Designing an antibody Fv against the phosphocarrier protein HPr

The starting design is an antibody Fv modelled on the bacterial phosphocarrier protein HPr. Its heavy chain lies across HPr's helices, while its light chain reaches the first strand and the C-terminal tail.

Target sequence: MIEREVEIINETGLHTRPGNQFVKLAKTFPCDIIVRRGETEFSAKSLLKLMKVGVSKGDHITIVCDGEKENEAIDALSNFLANLTE

Starting design: VH: QVQLVQSGAEVKKPGASVKVSCKASGYTFLYYGIHWVRQAPGQGLEWMGYIFIKIGITKYAQNFQDRVTMTRDTSISTAYMELSRLRSDDTAVYYCARLNVRNLPGVLEYWGQGTTVTVSS VL: DIVMSQSPSSLSASVGDRVTITCKSSQSLLGSSRNKSPLAWYQQKPGKSPKLLIYWATSRASGVPDRFSGSGSGTDFTLTISSLQPEDFATYYCQQKASPITFGQGTKLEIK

Structure prediction before any mutation:
């Protein structure tokens, strides 16, 4: 298990197209991937749950990866968030 | 060490297309994005867009949206930028660049050497 | 898109001088925290690719001499070179990442 805190910097957060892309990327990894914001936790592989939670610009989230390729997953997901432009 | 090595200089006529390559080494190509930035002679830097390698998603700058295509070939760790319907004001040096490994948002620490594209009639 | 305006466009200075370059954004570049504006500064020498100097408006990149410093927040940002050296002849660019990346138009620094 490995975790990393990330700040959401893009204008739309994970509400729209960036949210769909984040989930698409998370699904490419075999490990369990959880997003934590405050007391709320949900699977990074669930678009429905991501949209219900509503991750916005300025939020601090924790990505938790547990299982096969957890180190690769956390690097890829954190790097994806750092590249977001919308 | 991270390296981005670009294809050689190109001379094109107006209306043609150019495809510039960027071969990555020294890191896991799949887990990063590759950005493309150009610089016309005597001018500033202009961001063109990026591709996130693992899932092939792209975002293009508005003024290139209808002419640029960014792709990759993961088997040879190479990203591509193709610009179509070239005109003389597309004459520039084209750079590929990658983010720092420390998750610095939008910070382009690693740059290719640049590819000069000349568009002349 | 967020427009980045640099000033001056060019300047000449002598070795040892203190130089200040400013960059203004058309919109506030607030990231999330009080100290983290998504603004970077790059140095580019003729015939070379850009080199990162400053990120998060104020943080120096690895290997960058401490004579380079960044300051500012919101819409107004400054790059300062405290004691110019001959190797500092270059063009300097600011860059924002609060929206799709845009660069300032550049500031050309010539050493007398």
């Amino acid at each position: 298990m490995i975790e990393r805190e990330v700040e959401i910097i893009n204008e739309t957060g994970l509400h729209t197209r960036p949210g769909n892309q984040f989930v698409k990327l998370a699904k490419t990894f075999p490990c369990d991937i959880i997003v934590r914001r405050g007391e709320t936790e949900f699977s990074a592989k669930s678009l429905l749950k991501l949209m219900k939670v509503g991750v916005s610009k300025g939020d601090h989230i924790t990505i938790v990866c547990d299982g096969e390729k957890e180190n690769e997953a956390i690097d890829a997901l954190s790097n994806f968030l750092a590249n977001l432009t919308e | 060490q991270v390296q981005l090595v670009q294809s050689g200089a190109e001379v094109k006529k107006p209306g043609a297309s150019v495809k510039v390559s960027c071969k990555a080494s020294g890191y896991t190509f799949l887990y990063y994005g590759i950005h493309w930035v150009r610089q016309a002679p005597g001018q500033g830097l202009e961001w063109m867009g990026y591709i996130f390698i693992k899932i092939g998603i792209t975002k293009y700058a508005q003024n290139f949206q209808d002419r640029v295509t960014m792709t990759r070939d993961t088997s040879i760790s190479t990203a591509y930028m193709e610009l179509s319907r070239l005109r003389s004001d597309d004459t520039a040096v084209y750079y590929c660049a990658r983010l720092n490994v420390r998750n610095l948002p939008g910070v382009l620490e690693y740059w290719g050497q640049g590819t000069t594209v000349t568009v002349s009639s | 898109d967020i427009v980045m305006s640099q000033s001056p466009s060019s300047l000449s200075a002598s070795v040892g001088d203190r130089v200040t370059i400013t960059c203004k954004s058309s919109q506030s570049l607030l990231g999330s925290s009080r100290n983290k504006s998504p603004l970077a500064w790059y140095q580019q020498k003729p015939g070379k690719s850009p080199k990162l100097l400053i990120y998060w408006a104020t943080s120096r990149a690895s290997g960058v001499p401490d004579r380079f410093s960044g300051s500012g927040s919101g819409t107004d940002f400054t790059l300062t070179i405290s004691s110019l050296q001959p190797e500092d002849f270059a063009t300097y660019y600011c860059q924002q990442k609060a929206s799709p990346i845009t660069f300032g138009q550049g500031t050309k620094l010539e050493i007398k």

Numbering is sequential along each chain. Antibody residues are labelled heavy or light, and unlabelled residues belong to HPr. Heavy CDR-H1 meets F29, E72, A76 and N79, while CDR-H2 covers Q21, L25 and F80. Heavy H35, Y50 and L99 surround the target's N83, and the light chain touches E7, L84 and T85. All structures and binding effects here are computed, so experiments might show something different.

1. Q: Consider heavy G33→E, heavy Y50→R and light G31→D. Heavy G33 grazes N83, heavy Y50 rests against N83 and T85, and light G31 skims E7. Do these substitutions raise, lower or preserve predicted binding? A: They lower it sharply. The variant cannot be placed reliably, so its contacts are unknown. Crowding charged groups around N83 is one possible cause.

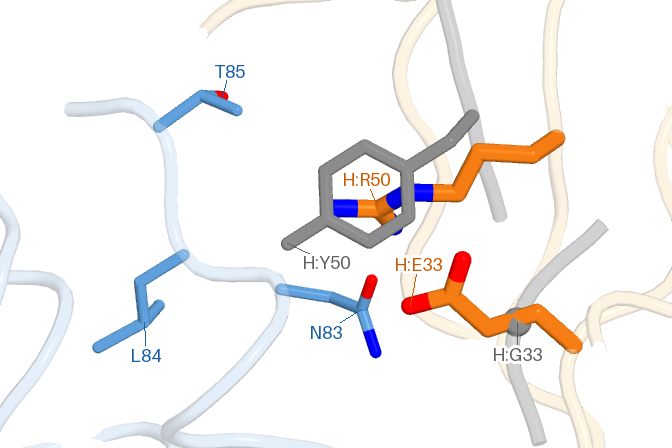
Heavy Y50→R and heavy G33→E near N83, L84 and T85, with old side chains gray, new ones orange and target residues blue. These views use one predicted model apiece and draw its polar contacts as dashes; the discussion ignores those that don't recur across predictions.

2. Q: Light S99, in CDR-L3, just reaches T85. Would light S99→G be predicted to bind better or worse than the incumbent, the best design so far? A: Better, and it is carried forward. Glycine also makes little contact, but light K97 gains a hydrogen bond to the A82 backbone and packing against N83, while heavy P105 leaves I9. A more flexible loop may help the lysine settle.

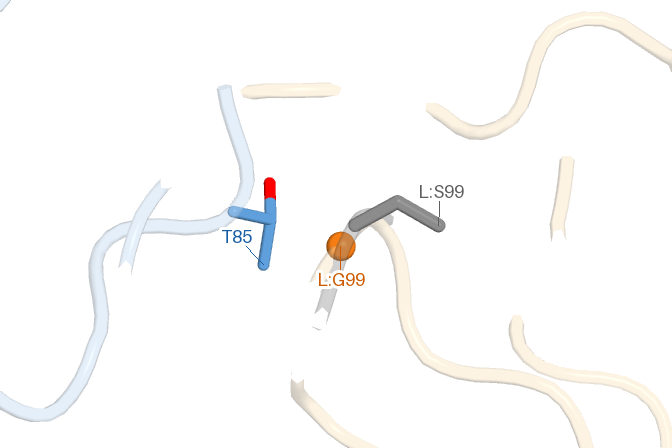
Light S99→G beside T85.

3. Q: Heavy I57 contacts Q21 and F80, and light G99 grazes T85. True or false: heavy I57→T with light G99→Y is predicted to bind less tightly than the incumbent. A: True. Threonine keeps Q21 but loses F80, and tyrosine reaches E11. Either reduced hydrophobicity or the loss of glycine's flexibility could be responsible.

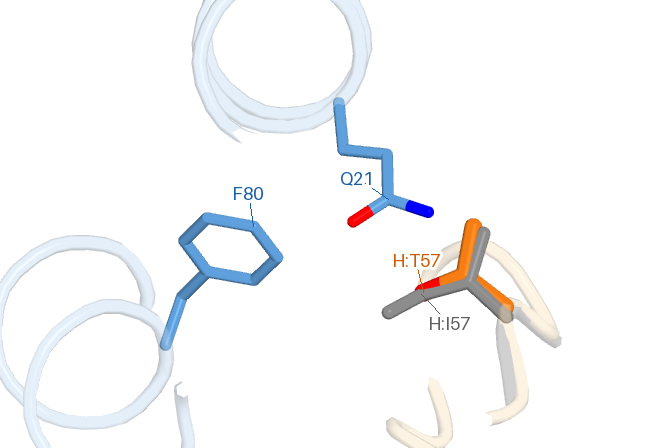
Heavy I57→T beside Q21 and F80.

4. Q: Light K97 lies against N83 and hydrogen-bonds to the backbone of A82, N83 and L84. Is light K97→R a gain, a loss or neutral for predicted binding? A: A loss. Arginine bonds to A82 and L84 and contacts I9 and N83. Its broad guanidinium probably fits the carbonyls at this helix end less well than lysine's compact amine.

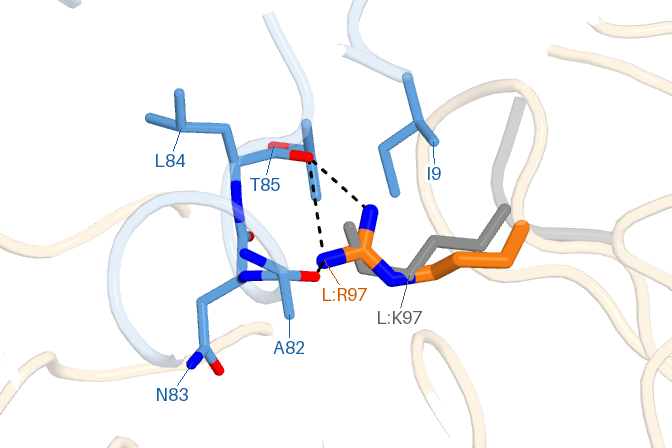
Light K97→R with I9 and the stretch from A82 to T85.

5. Q: Consider heavy G33→F, at the CDR-H1 glycine that skims N83. Does it raise, lower or preserve modelled binding? A: It lowers it greatly. The ring meets F80 and N83, but heavy H35 loses its hydrogen bond to N83, heavy Y50 its packing there, and heavy W47 its contact with T85. The added bulk appears to disrupt its neighbours.

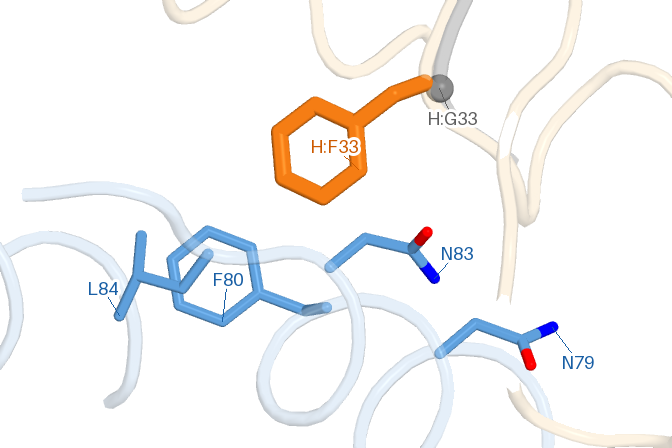
Heavy G33→F among N79, F80, N83 and L84.

6. Q: Heavy R102 forms a salt bridge with D75 but lies near the like-charged R4. Heavy P105 grazes I9, and light A98 brushes I9, N10, E11 and K57. Would heavy R102→Y, heavy P105→R and light A98→L together be predicted to bind better or worse? A: Better, making this variant the incumbent. Heavy Y102 has no stable contact, light L98 skims I9, and heavy R105 contacts I9 and pairs with E7. Light R34 gains a salt bridge to E5 and heavy L104 meets V6, while heavy K59 loses packing against E86. Improved charge matching is plausible, though no substitution is isolated.

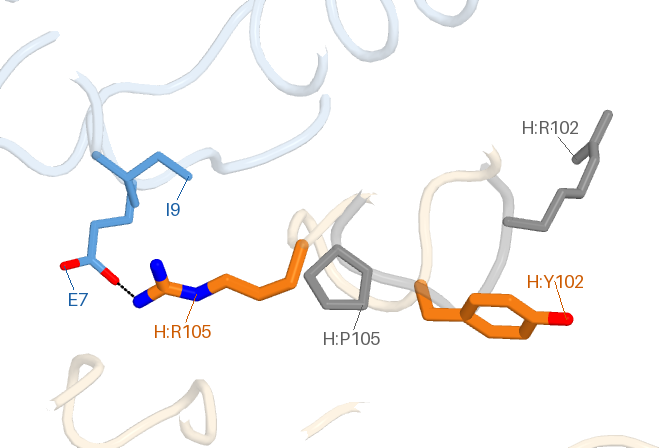
Heavy R102→Y and heavy P105→R with E7 and I9, the old binder overlaid on the new pose.

7. Q: Heavy G33 hardly reaches N83, while heavy L99 presses against A82 and N83. True or false: heavy G33→A with heavy L99→Q weakens predicted binding. A: True, by a wide margin. Alanine contacts N83, and glutamine hydrogen-bonds to N83 and the N79 backbone but gives up A82. Other CDR-H3 contacts shift. The new bonds may not repay crowding the site or burying a polar group.

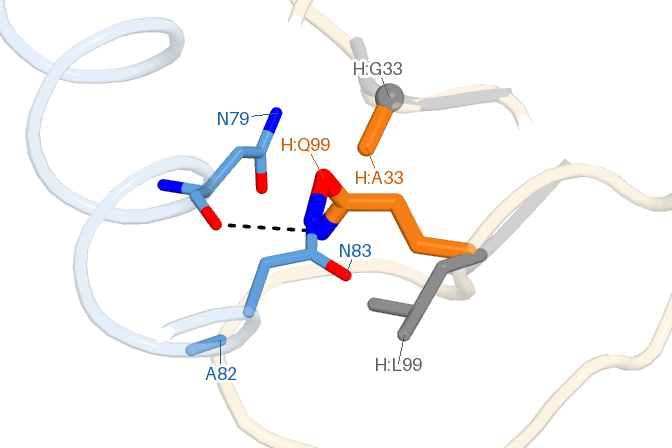
Heavy L99→Q and heavy G33→A near N79, A82 and N83.

8. Q: Heavy L99 contacts A82 and N83, heavy V101 meets N79, and light P100 rests on T85. Label heavy L99→D, heavy V101→S and light P100→L together as a predicted gain, loss or neutral change. A: A large loss. No dependable binding arrangement emerges. Burying aspartate in place of leucine could be costly, but the other substitutions may contribute.

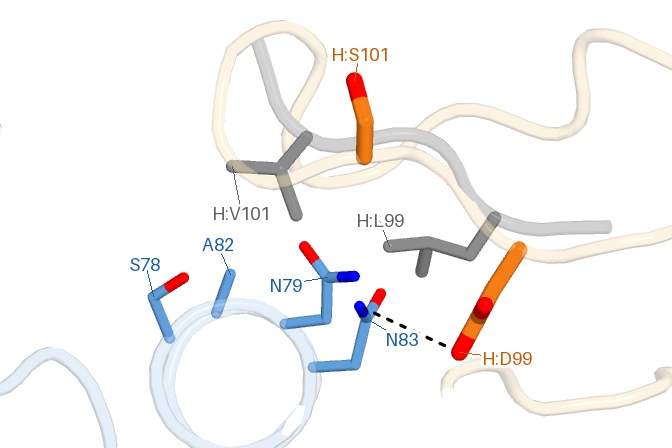
Heavy L99→D and heavy V101→S near S78, N79, A82 and N83.

9. Q: Consider heavy L99→S alone, replacing the side chain against A82 and N83. Does it raise, lower or preserve predicted binding? A: It lowers it severely. The complex again has no trustworthy pose. With glutamine and aspartate also appearing in much poorer variants, this single substitution suggests that the position needs hydrophobic bulk.

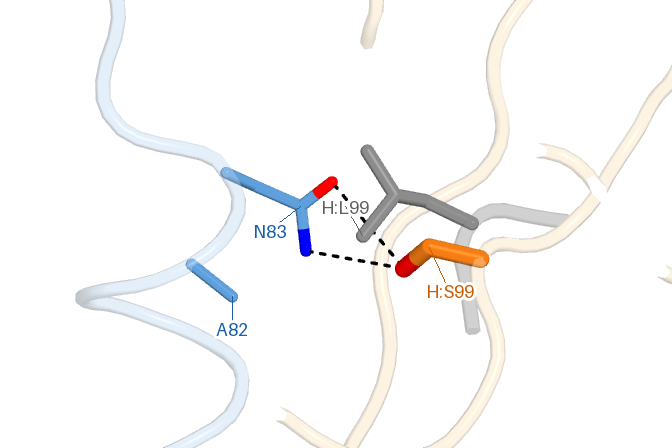
Heavy L99→S beside A82 and N83.

10. Q: Heavy Y31 lies against F29, E72 and A76, with its backbone bonded to N79, and heavy I57 contacts Q21 and F80. Would heavy Y31→R with heavy I57→E be expected to bind better or worse? A: Far worse. Salt bridges form from arginine to D75 and from glutamate to R17, but these positions lose F29, A76 and F80, and the glutamate approaches the like-charged E86. Ion pairs seem a poor exchange for nonpolar packing here.

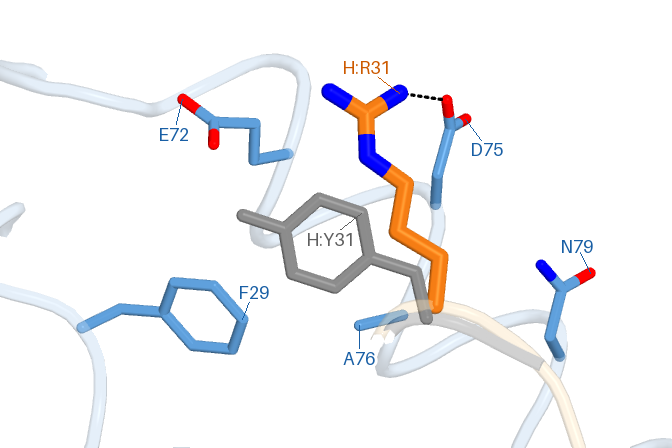
Heavy Y31→R among F29, E72, D75, A76 and N79.

11. Q: Heavy K59 brushes R17, T85 and E86, while light R34 pairs with E5 and contacts H60. True or false: heavy K59→R with light R34→S is predicted to bind less tightly. A: False; predicted binding is roughly equal, and the incumbent stays. Heavy R59 forms a salt bridge with E86, while light S34 holds no lasting contact. One bridge may offset the other.

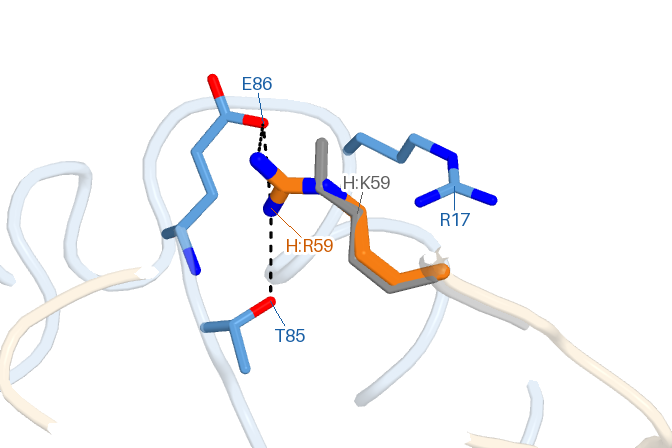
Heavy K59→R near R17, T85 and E86.

12. Q: Heavy F52 sits against L25, N79 and F80, and light N35 hydrogen-bonds to E7. Is heavy F52→I with light N35→Y a gain, a loss or neutral for computed binding? A: A loss. Isoleucine contacts F80 and N83 but misses L25 and N79, and tyrosine touches E7 without the hydrogen bond. Either the reduced coverage of the helices or the missing bond could matter.

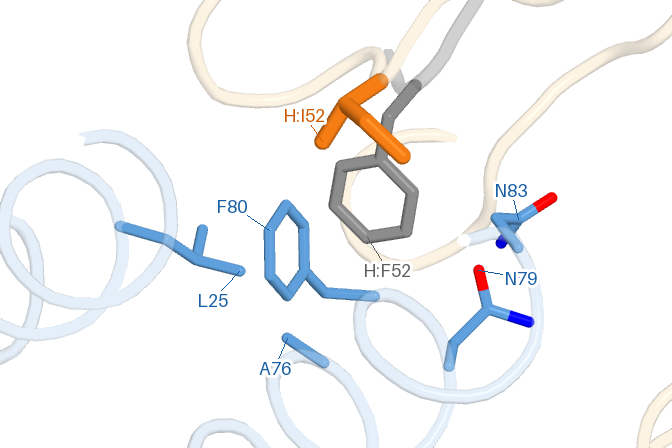
Heavy F52→I among L25, A76, N79, F80 and N83.

13. Q: Consider light K97→N, where the lysine now contacts N83 and bonds to the A82 and L84 backbone. Does it raise, lower or preserve predicted binding? A: It lowers it steeply. Asparagine only grazes A82 and T85, and heavy W47 loses T85. The short, neutral side chain probably lacks the reach and charge these carbonyls favour.

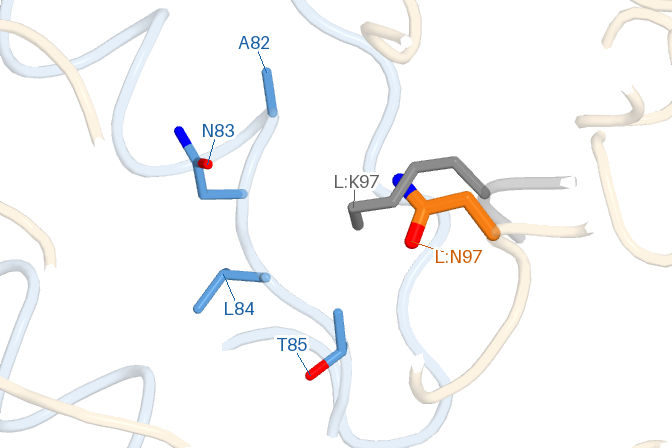
Light K97→N beside A82, N83, L84 and T85.

14. Q: Heavy I55 covers Q21, K24 and L25, heavy L104 contacts V6, and light S32 hydrogen-bonds to E7. Would heavy I55→N, heavy L104→R and light S32→G together be predicted to bind better or worse? A: Much worse. Arginine keeps V6 and glycine bonds to E7 through its backbone, but asparagine merely skims F80, and neighbouring CDR-H2 residues lose contacts. Removing isoleucine's hydrophobic packing is a likely, though untested, cause.

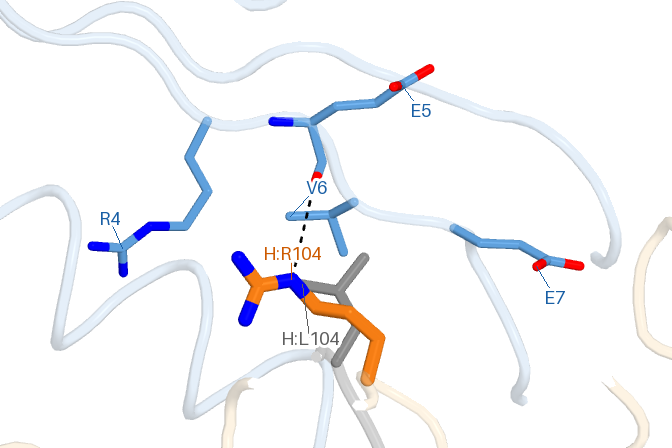
Heavy L104→R beside R4, E5, V6 and E7.

15. Q: Heavy G33 still only brushes N83. True or false: heavy G33→F, made in the present incumbent, weakens predicted binding. A: True, and greatly. The ring again meets F80 and N83 at the expense of the same heavy H35, W47 and Y50 contacts. Heavy Y50 gains T85 and heavy Y102 gains R4 and S78, apparently without making up for the crowding.

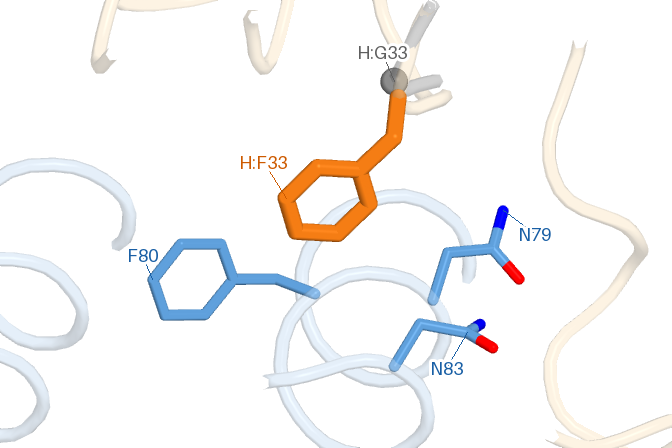
Heavy G33→F near N79, F80 and N83.

16. Q: Heavy I57 contacts Q21 and F80, and heavy V101 rests on N79. Label heavy I57→V with heavy V101→G as a predicted gain, loss or neutral change. A: A gain, and both are kept. Valine retains only Q21, glycine grazes N79 and A82, and packing against F29, V6 and I9 thins elsewhere. The contacts do not explain the improvement.

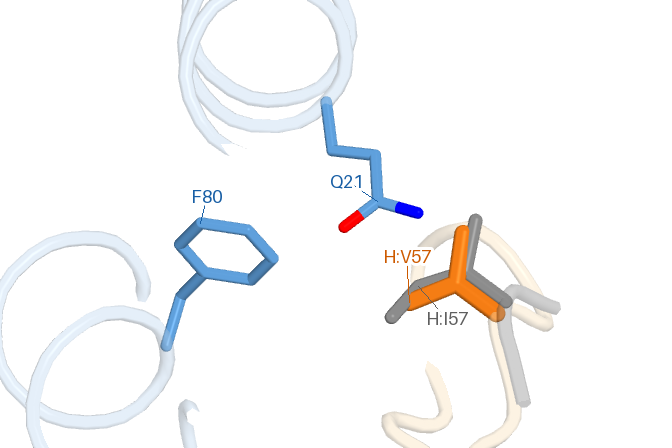
Heavy I57→V beside Q21 and F80.

The best design overall is variant 16, which is predicted to bind far better than the start and has a confidently modelled interface. It carries heavy I57→V, V101→G, R102→Y and P105→R, with light A98→L and S99→G.

Final design: VH: QVQLVQSGAEVKKPGASVKVSCKASGYTFLYYGIHWVRQAPGQGLEWMGYIFIKIGVTKYAQNFQDRVTMTRDTSISTAYMELSRLRSDDTAVYYCARLNGYNLRGVLEYWGQGTTVTVSS VL: DIVMSQSPSSLSASVGDRVTITCKSSQSLLGSSRNKSPLAWYQQKPGKSPKLLIYWATSRASGVPDRFSGSGSGTDFTLTISSLQPEDFATYYCQQKLGPITFGQGTKLEIK

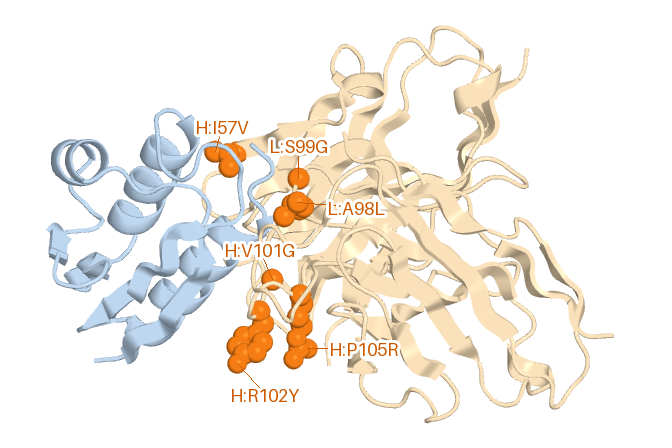
The whole final complex, with HPr pale blue, the antibody pale orange and side chains that differ from the start as orange spheres.

The predictions favour a close fit around HPr's N83 and the end of its last helix. That means hydrophobic leucine at heavy 99, glycine at heavy 33 leaving room for heavy H35 and Y50, and lysine at light 97 to reach the backbone carbonyls, apparently helped by glycine at light 99. Across the helices, they favour aromatic residues at heavy 31 and 52 and aliphatic ones at heavy 55 and 57, and positive charge near E7 may help, although these preferences come from combined substitutions. They disfavour bulk at heavy 33, polar residues at heavy 99, arginine or asparagine at light 97, and trading hydrophobic packing on the helices for salt bridges.